# Nanobody interface review: ferrous iron transport protein A

Target, archaeal ferrous iron transport protein A (possibly one domain of it): MNPTVQPKSRRYLSIVKDGEEVVVKSVEGGRNVNRRLRELGIGIGSRIRVIQNTGGPVIIEVDDSRMGLGRGVASKIIVE

Starting binder, a nanobody (VHH): QVQLQESGGGLVAAGGSLRLSCAASGNTFSDYYMGWYRQAPGKERELVASILGNVLINYADSVKGRFTISRDNAKNTVYLAMASLKPEDTAVYYCAAEYVADGFTNKMTREKVDYWGQGTQVTVSS

Predicted complex (target, then binder):
Amino acid sequence: MNPTVQPKSRRYLSIVKDGEEVVVKSVEGGRNVNRRLRELGIGIGSRIRVIQNTGGPVIIEVDDSRMGLGRGVASKIIVE
Amino acid sequence: QVQLQESGGGLVAAGGSLRLSCAASGNTFSDYYMGWYRQAPGKERELVASILGNVLINYADSVKGRFTISRDNAKNTVYLAMASLKPEDTAVYYCAAEYVADGFTNKMTREKVDYWGQGTQVTVSS
């Protein structure tokens, strides 16, 4: 991956507001985190709708199923 | 550390209603998946209802339509409103908390519960 890309334009799932729909661009948590998320249907290209992001876990909807992401996990998922 | 204290249990006639409350101590209540479990004599502790945020809610099939879980993060409290009670709802009801800040989940499981309350007895007479 490109080590010279400046990260300051990155948008993390942890700041996406209620009702927004976003697409997963990448995950910073390494291979194990990526594998565990994919087992729940979350990977690069996944379309995610944020249902609630009000300070606690981020509640998302993927393929009509809801799940909660702790803020530590949500802050590692880059979206566009 | 989180301490959980249930209240609102008691004896009630079949068809009646009760409202359980669970007060949580400690910080970061909003980071917890909260739930109610119950255990009847000779049976395993089973999930009744769970809630994460205000929008990720699950119920056991046996209570759906009769029980409502809710939470008030400003008061660090989770509730279980129980209506149309049946003798088979007789059990000790336990408040449960699962920390979610560094993980992800789509349902609460007993093995992931970090903190339990002491329980409150609900007895439904026929």
């Amino acid at each position: 991956m490109n080590p010279t890309v400046q990260p300051k334009s990155r948008r993390y799932l942890s700041i996406v507001k209620d009702g927004e729909e976003v697409v997963v661009k990448s995950v910073e948590g390494g291979r194990n985190v990526n594998r565990r998320l994919r087992e729940l249907g979350i990977g690069i290209g996944s379309r995610i709708r944020v249902i609630q992001n009000t300070g606690g876990p981020v509640i998302i909807e993927v393929d009509d199923s809801r799940m909660g992401l702790g803020r530590g996990v949500a802050s590692k998922i880059i979206v566009e | 550390q989180v301490q959980l204290q249930e209240s609102g249990g008691g004896l009630v006639a079949a068809g009646g209603s009760l409202r359980l409350s669970c007060a949580a101590s400690g910080n970061t209540f909003s980071d917890y998946y909260m739930g109610w479990y119950r255990q009847a004599p000779g049976k395993e502790r089973e999930l009744v209802a769970s809630i994460l945020g205000n929008v990720l809610i699950n119920y056991a099939d046996s209570v759906k339509g009769r029980f409502t879980i809710s939470r008030d993060n400003a008061k660090n409290t989770v509730y279980l409103a129980m209506a149309s009670l049946k003798p088979e709802d007789t059990a000790v009801y336990y408040c449960a908390a699962e920390y979610v800040a560094d993980g992800f989940t789509n349902k609460m499981t007993r093995e992931k519960v970090d903190y339990w309350g002491q329980g409150t007895q609900v007895t439904v007479s026929s």

The site has two adjoining parts. The binder's CDR2 lies on target strand residues I51, Q52, I59, R66 and M67 and loop residue P57. Its CDR3 hydrogen-bonds to the target backbone between G68 and G72 and sets F104 in a largely hydrophobic pocket of target R36, L37, L40, L69 and V73. Numbering is sequential along each chain and follows no antibody scheme.

Structures and binding outcomes are all computed, and nothing here has been measured. Each variant is made from the baseline, the best design so far, and compared with it.

## The CDR2 turn and the helical pocket

The G53L/L56F variant is predicted to bind the target far less avidly than the starting design. Originally, binder G53 grazes target Q52, and binder L56 rests on target R66 and M67. The variant has no reliable modelled placement, so its contacts cannot be read. Both mutations add bulk to CDR2, making crowding a plausible cause. Neither is kept.

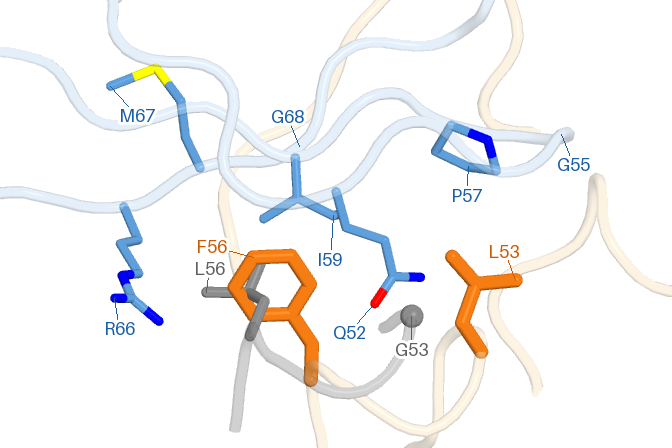
G53L and L56F near target Q52, P57, I59, R66 and M67, with old side chains in gray, new ones in orange and target residues in blue. Only one of the repeated predictions is pictured each time, with dashes for its possible hydrogen bonds; only those that persist from model to model count as bonds in the text.

In silico, F104I should raise affinity for the target. Isoleucine meets the same target residues as phenylalanine: R36, L37, L40, L69 and V73. The contacts alone do not explain the gain, though a compact, branched side chain may settle more easily into this mostly aliphatic pocket. As the only mutation, F104I earns the credit and enters the baseline.

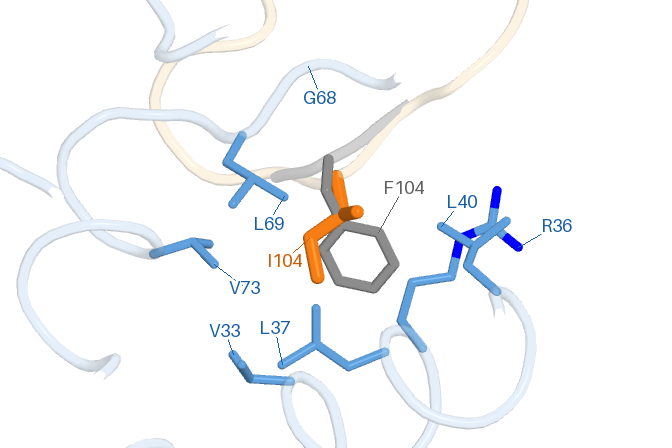
F104I among target R36, L37, L40, L69 and V73.

In the S30I/I104P variant, predicted recognition of the target is intact. Binder I30 leans on target G56, which serine only skims. Proline at 104 keeps target R36, L37, L40 and L69 but loses V73. The backbone hydrogen bond to target G70 passes from binder G103 to D102, and binder A101 loses its bond to target R71. Binder N54 gains a hydrogen bond to target Q52, and binder T105 settles against target G68. Gains and losses may cancel, and the baseline stays.

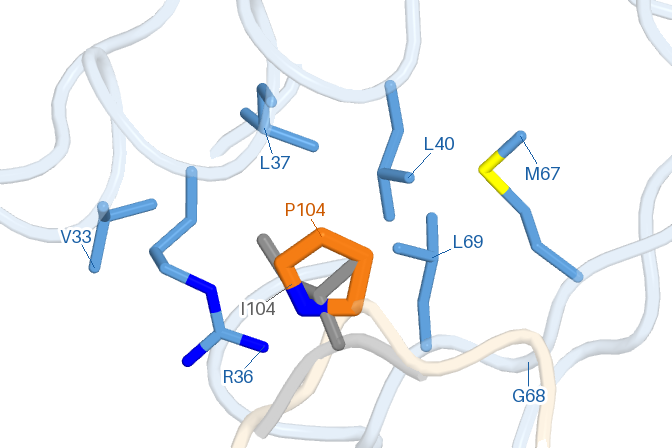
I104P beside target R36, L37, L40 and L69.

The V55A/A101G variant is predicted to bind more avidly than the baseline. Alanine at 55 gives up valine's contact with target Q52 but still touches I51 and I59 and keeps the backbone bond to R66. Glycine at 101 loses alanine's backbone bond to target R71 and only brushes G70 and R71. Meanwhile, binder D102 bonds to the backbone of target G72, and binder T105 rests on target G68. Smaller residues may let the loops seat more comfortably, although the two effects cannot be separated. Both mutations are carried forward.

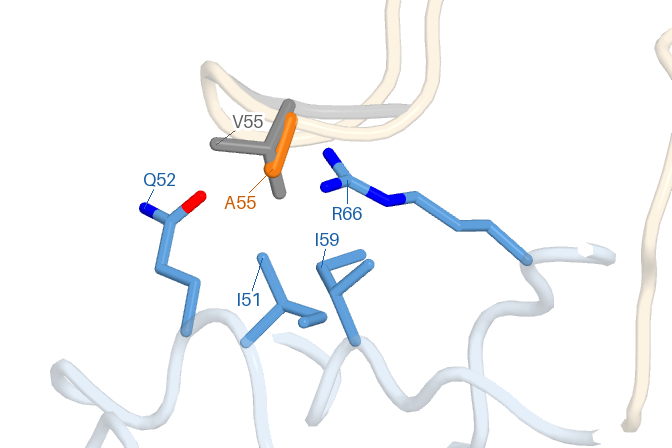
V55A beside target I51, Q52, I59 and R66.

In silico, E98R with I104F should leave affinity about where it is. Binder position 98 has no stable target contact with either charge. Phenylalanine reaches target L40, which I104 misses in this baseline, but binder V100, D102 and T105 lose interactions with target P57, G72 and G68, respectively. The even result suggests that isoleucine's earlier advantage depends on its surroundings or is masked by E98R. The baseline keeps E98 and I104.

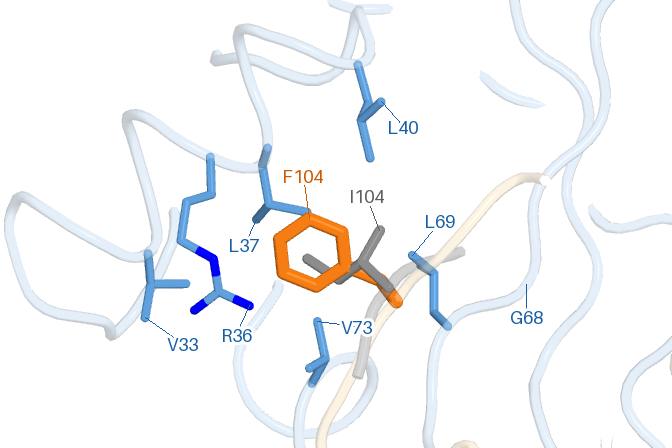
I104F among target R36, L37, L40, L69 and V73.

In the I104Y/N106T variant, modelled recognition is poorer. Tyrosine touches target R36, L40 and V73 but loses L37 and L69, while T106 meets target M67 just as asparagine does. Since phenylalanine is tolerated at 104, the added hydroxyl may be what sits badly among the target's leucines. N106T could also contribute, and both are dropped.

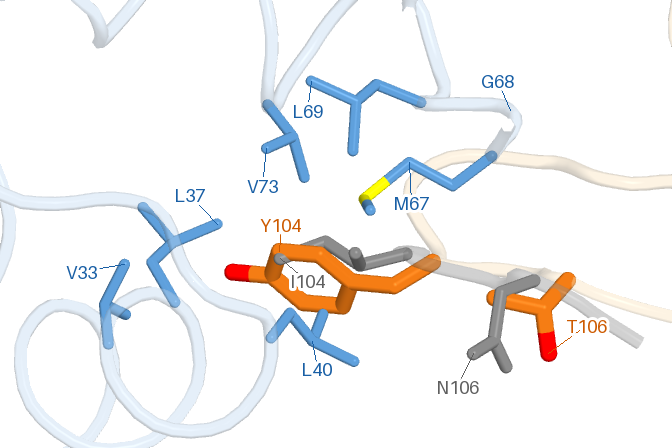
I104Y and N106T near target L37, L40, M67, L69 and V73.

## The strand face and the rim

The L56P/G101D variant is expected to bind far less avidly than the baseline. Binder L56 covers target I59, R66 and M67, whereas proline retains only a backbone bond to target R66. Binder A55 loses its own bond to that arginine, binder I57 moves against it, and binder N106 leaves target M67. Aspartate at 101 just grazes target G70. Losing leucine's hydrophobic cover and constraining the backbone probably unseat CDR2, though G101D may share the blame. The baseline stands.

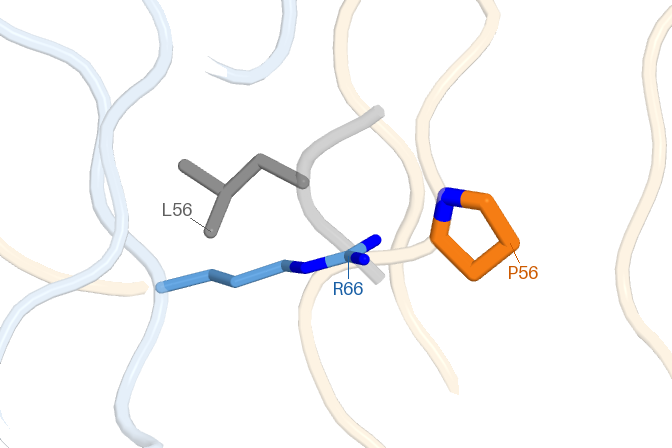
L56P at target R66, with the old binder laid onto the new pose.

In silico, S30T with D102E should not alter affinity appreciably. Threonine, like serine, only skims target G56 and P57. Glutamate loses aspartate's bond to the backbone of target G72 and lies loosely near G72, V73 and K76. Binder G101 gains backbone bonds to target R71 and G72, perhaps in compensation, while binder T105 eases away from target G68. Neither mutation is adopted.

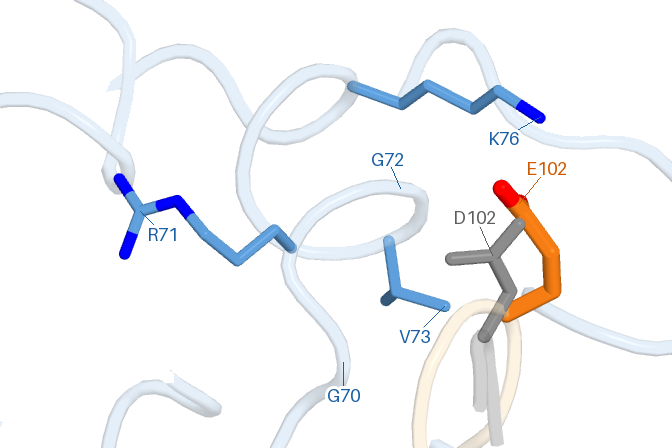
D102E near target G72, V73 and K76.

In the S30E/L56V variant, recognition is predicted to be poorer. Binder E30 remains at the fringe of target G56 and P57, and binder V56 still touches target I59, R66 and M67. The only contact lost is binder T105 resting on target G68, which also disappears in variants that hold level. The shorter valine may fill the strand face less well, or the new charge may be unfavorable, but the contacts do not decide it. The baseline is unchanged.

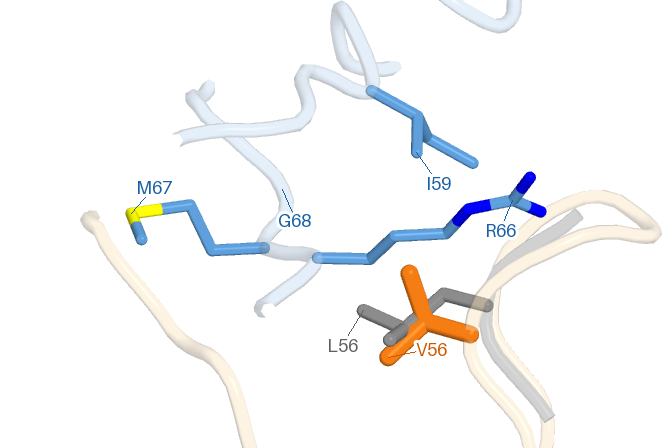
L56V against target I59, R66 and M67.

The N58K/K112S variant is predicted to bind more avidly than the baseline. Neither binder position makes a lasting target contact before or after mutation. Elsewhere, binder G101 gains a backbone bond to target R71, binder D102 loses its bond to target G72, and binder T105 lifts from target G68. These shifts do not explain the gain, which may be an indirect effect on loop shape. Both mutations join the baseline.

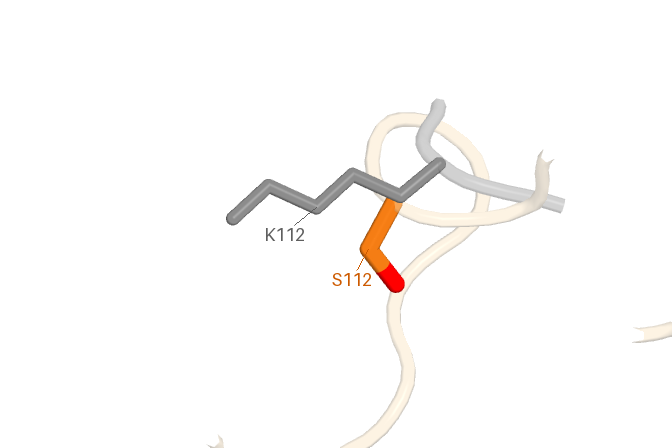
K112S, with no target residue close enough to be drawn.

In silico, D31W with G53Y should lower affinity sharply. Binder W31 presses on target G56 and P57, which aspartate only brushes. Binder Y53 replaces glycine's slight contacts with broad ones to target Q52, G56, P57 and I59, and hydrogen-bonds to the backbone of G56 and P57. CDR3 also gains interactions with target G68 and G72. However, binder N54 loses its backbone bond to target Q52, and binder A55 and L56 lose target I51 and I59, respectively. The added bulk seems to pry CDR2 off the strands, and the pair is discarded.

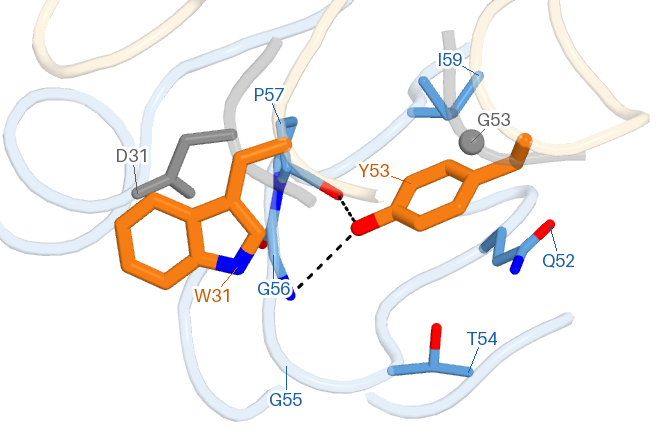
D31W and G53Y around target Q52, G56, P57 and I59.

## CDR3 and CDR2 along the target backbone

In the D102E/K107G variant, computed recognition is intact. Binder position 102 stays peripheral, moving from light contact with target G70 and V73 to light contact with G72 and V73. Position 107 has no persistent target partner as lysine or glycine. Binder T105 regains its seat on target G68 while binder N106 loses target M67. Neither mutated side chain appears to carry the interface, and the baseline stays.

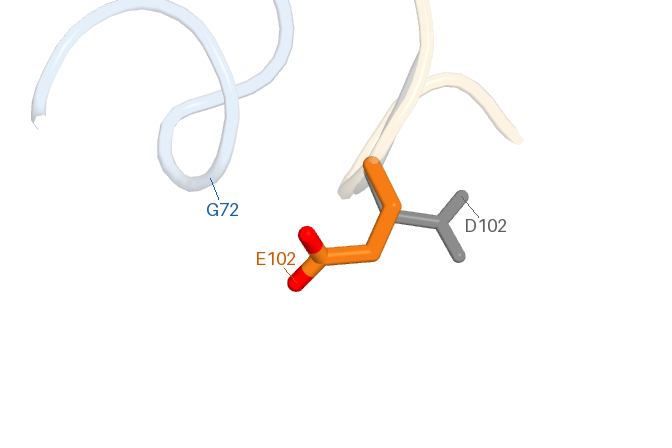
D102E beside target G72.

The L56Y/V100T variant is predicted to bind far less avidly than the baseline. Tyrosine keeps target I59 and R66 and hydrogen-bonds to the R66 backbone, but loses leucine's contact with M67. Binder A55 also comes away from target I51. Threonine at 100 still meets target P57, though it is a more polar partner for that ring than valine. Poor fit at 56 would agree with the other replacements there, but V100T is not cleared. Neither is kept.

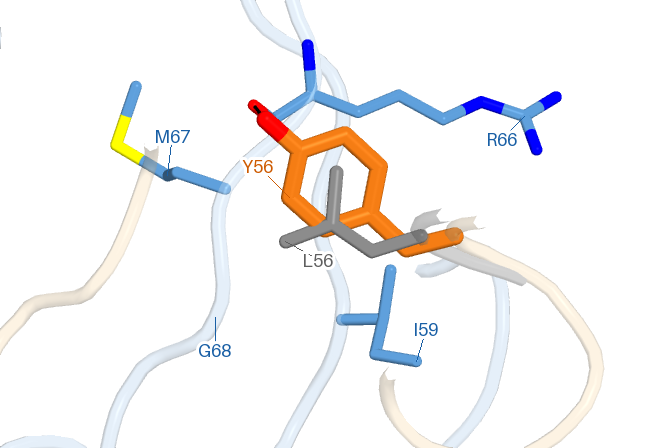
L56Y near target I59, R66 and M67.

In silico, T105H with N106W should greatly lower affinity. Binder H105 keeps the backbone bond to target G68, and binder W106 touches target L40 and M67 as asparagine does. Yet binder A55 loses target I51 and binder G101 loses its bond to target R71, while binder D102 gains one to target G72. Two larger rings may shift the binder enough to disturb both loops. The baseline is retained.

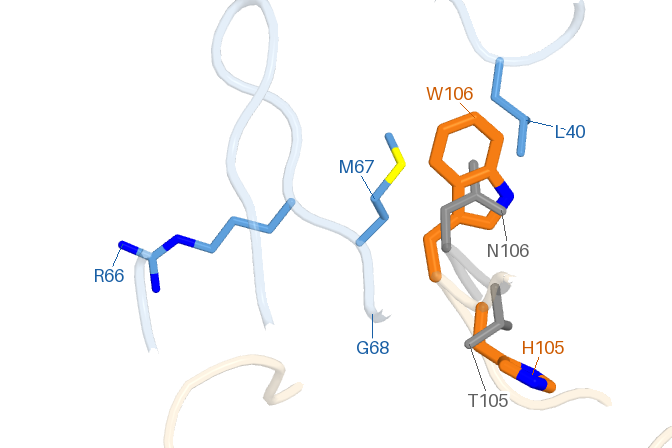
T105H and N106W against target L40, M67 and G68.

In the D102V/T105L variant, predicted recognition is much poorer. Valine grazes target G70 and V73 much as aspartate does, and leucine preserves the backbone bond to target G68. The only contact lost is between binder A55 and target I51, which hardly explains so large a drop. Threonine's small, β-branched side chain may support the extended backbone at 105, or position 102 may need to stay polar. Both mutations are dropped.

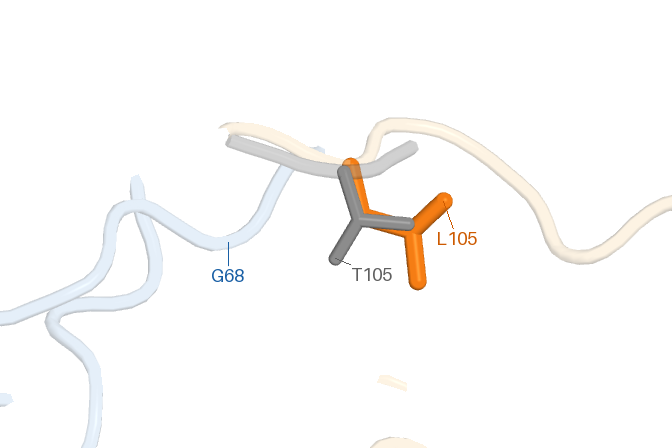
T105L beside target G68.

The N54W/G103S variant is expected to bind about as well as the baseline. Binder W54 keeps the backbone bond to target Q52 and adds side-chain contact with it, while binder S103 keeps the backbone bond to target G70. These positions seem to work mainly through the main chain, which would explain their tolerance. The baseline does not change.

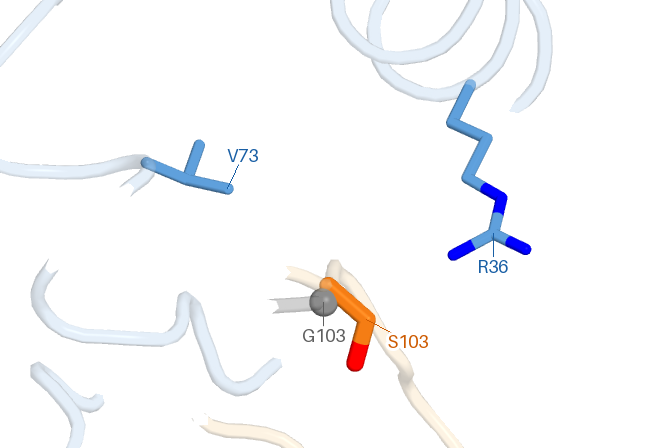
G103S near target R36 and V73.

In silico, S30A with D102E should make little difference to affinity. Alanine skims target G56 and P57 as serine does, and glutamate adds a glancing contact with target G72 to those with G70 and V73. Both side chains remain on the rim, where modest changes appear to matter little. Neither is adopted.

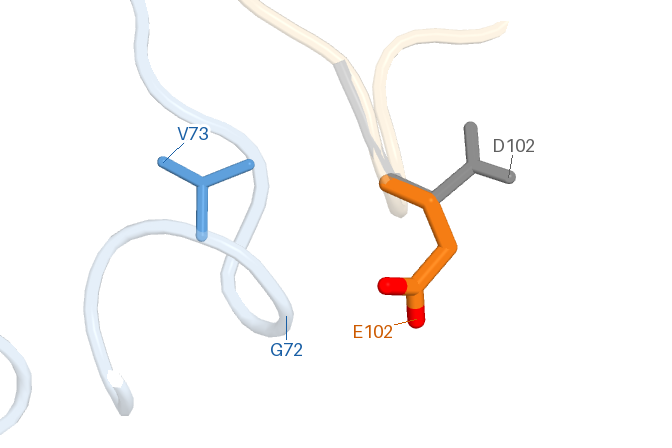
D102E near target G72 and V73.

In the L52W/G53R variant, modelled recognition is far poorer. Binder W52 extends beyond leucine's partner, target P57, to G68 and L69. Binder R53 rests on target P57 instead of grazing Q52 and I59. Binder K58 and D102 gain bonds to the backbone of target R66 and R71, respectively. However, binder N54 loses its bond to target Q52, and binder A55 loses both target I51 and its bond to R66. The larger residues appear to displace CDR2, and the baseline stands.

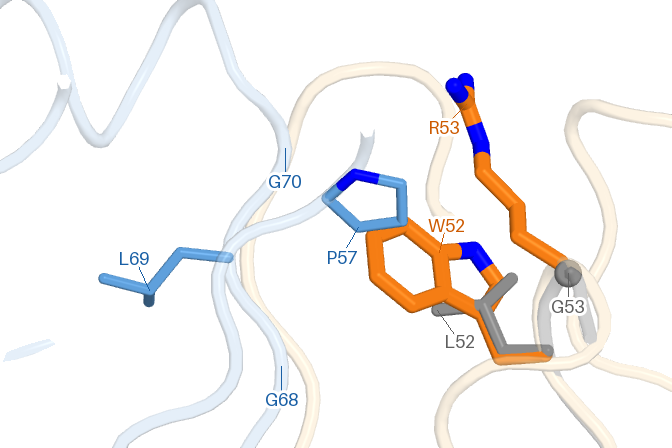
L52W and G53R near target P57, G68, L69 and G70, with the old binder laid onto the new pose.

## What the target asks of a binder

The best design carries V55A, N58K, A101G, F104I and K112S. Its modelled interface is confident, and it is predicted to bind far better than the starting design.

Final binder: QVQLQESGGGLVAAGGSLRLSCAASGNTFSDYYMGWYRQAPGKERELVASILGNALIKYADSVKGRFTISRDNAKNTVYLAMASLKPEDTAVYYCAAEYVGDGITNKMTRESVDYWGQGTQVTVSS

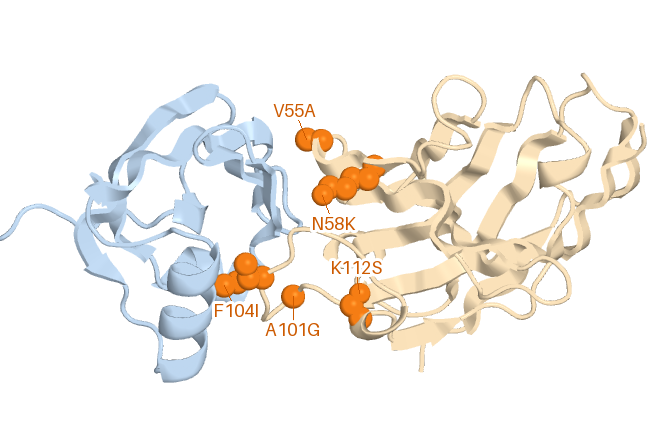
The final complex, with the target in pale blue, the binder in pale orange and side chains that differ from the start as orange spheres.

The predictions favor a compact CDR2 lying close to the target strands. Binder N54 and A55 bond through their backbones to target Q52 and R66, A55 touches target I51 and I59, and binder L56 covers target I59, R66 and M67. Every variant replacing binder G53 or L56 is predicted to bind less well. Each includes a second mutation, but the pattern argues for keeping glycine and leucine. Binder L52 and V100 supply modest hydrophobic partners for target P57.

In CDR3, the predictions favor small residues at 101, 103 and 105, whose backbones pair with target G68 and G70 to G72. Position 104 needs a nonpolar side chain for target R36, L37, L69 and V73, with isoleucine best supported and tyrosine suspect. Binder N106 lies against target L40 and M67. Binder position 30 tolerates several uncharged residues, 54 accepts tryptophan, and 102 accepts either acid.

The main thing to avoid is added bulk at binder positions 52, 53, 56, 105 and 106. In these models, extra contacts do not make up for disturbing the close fit of the two loops against the target.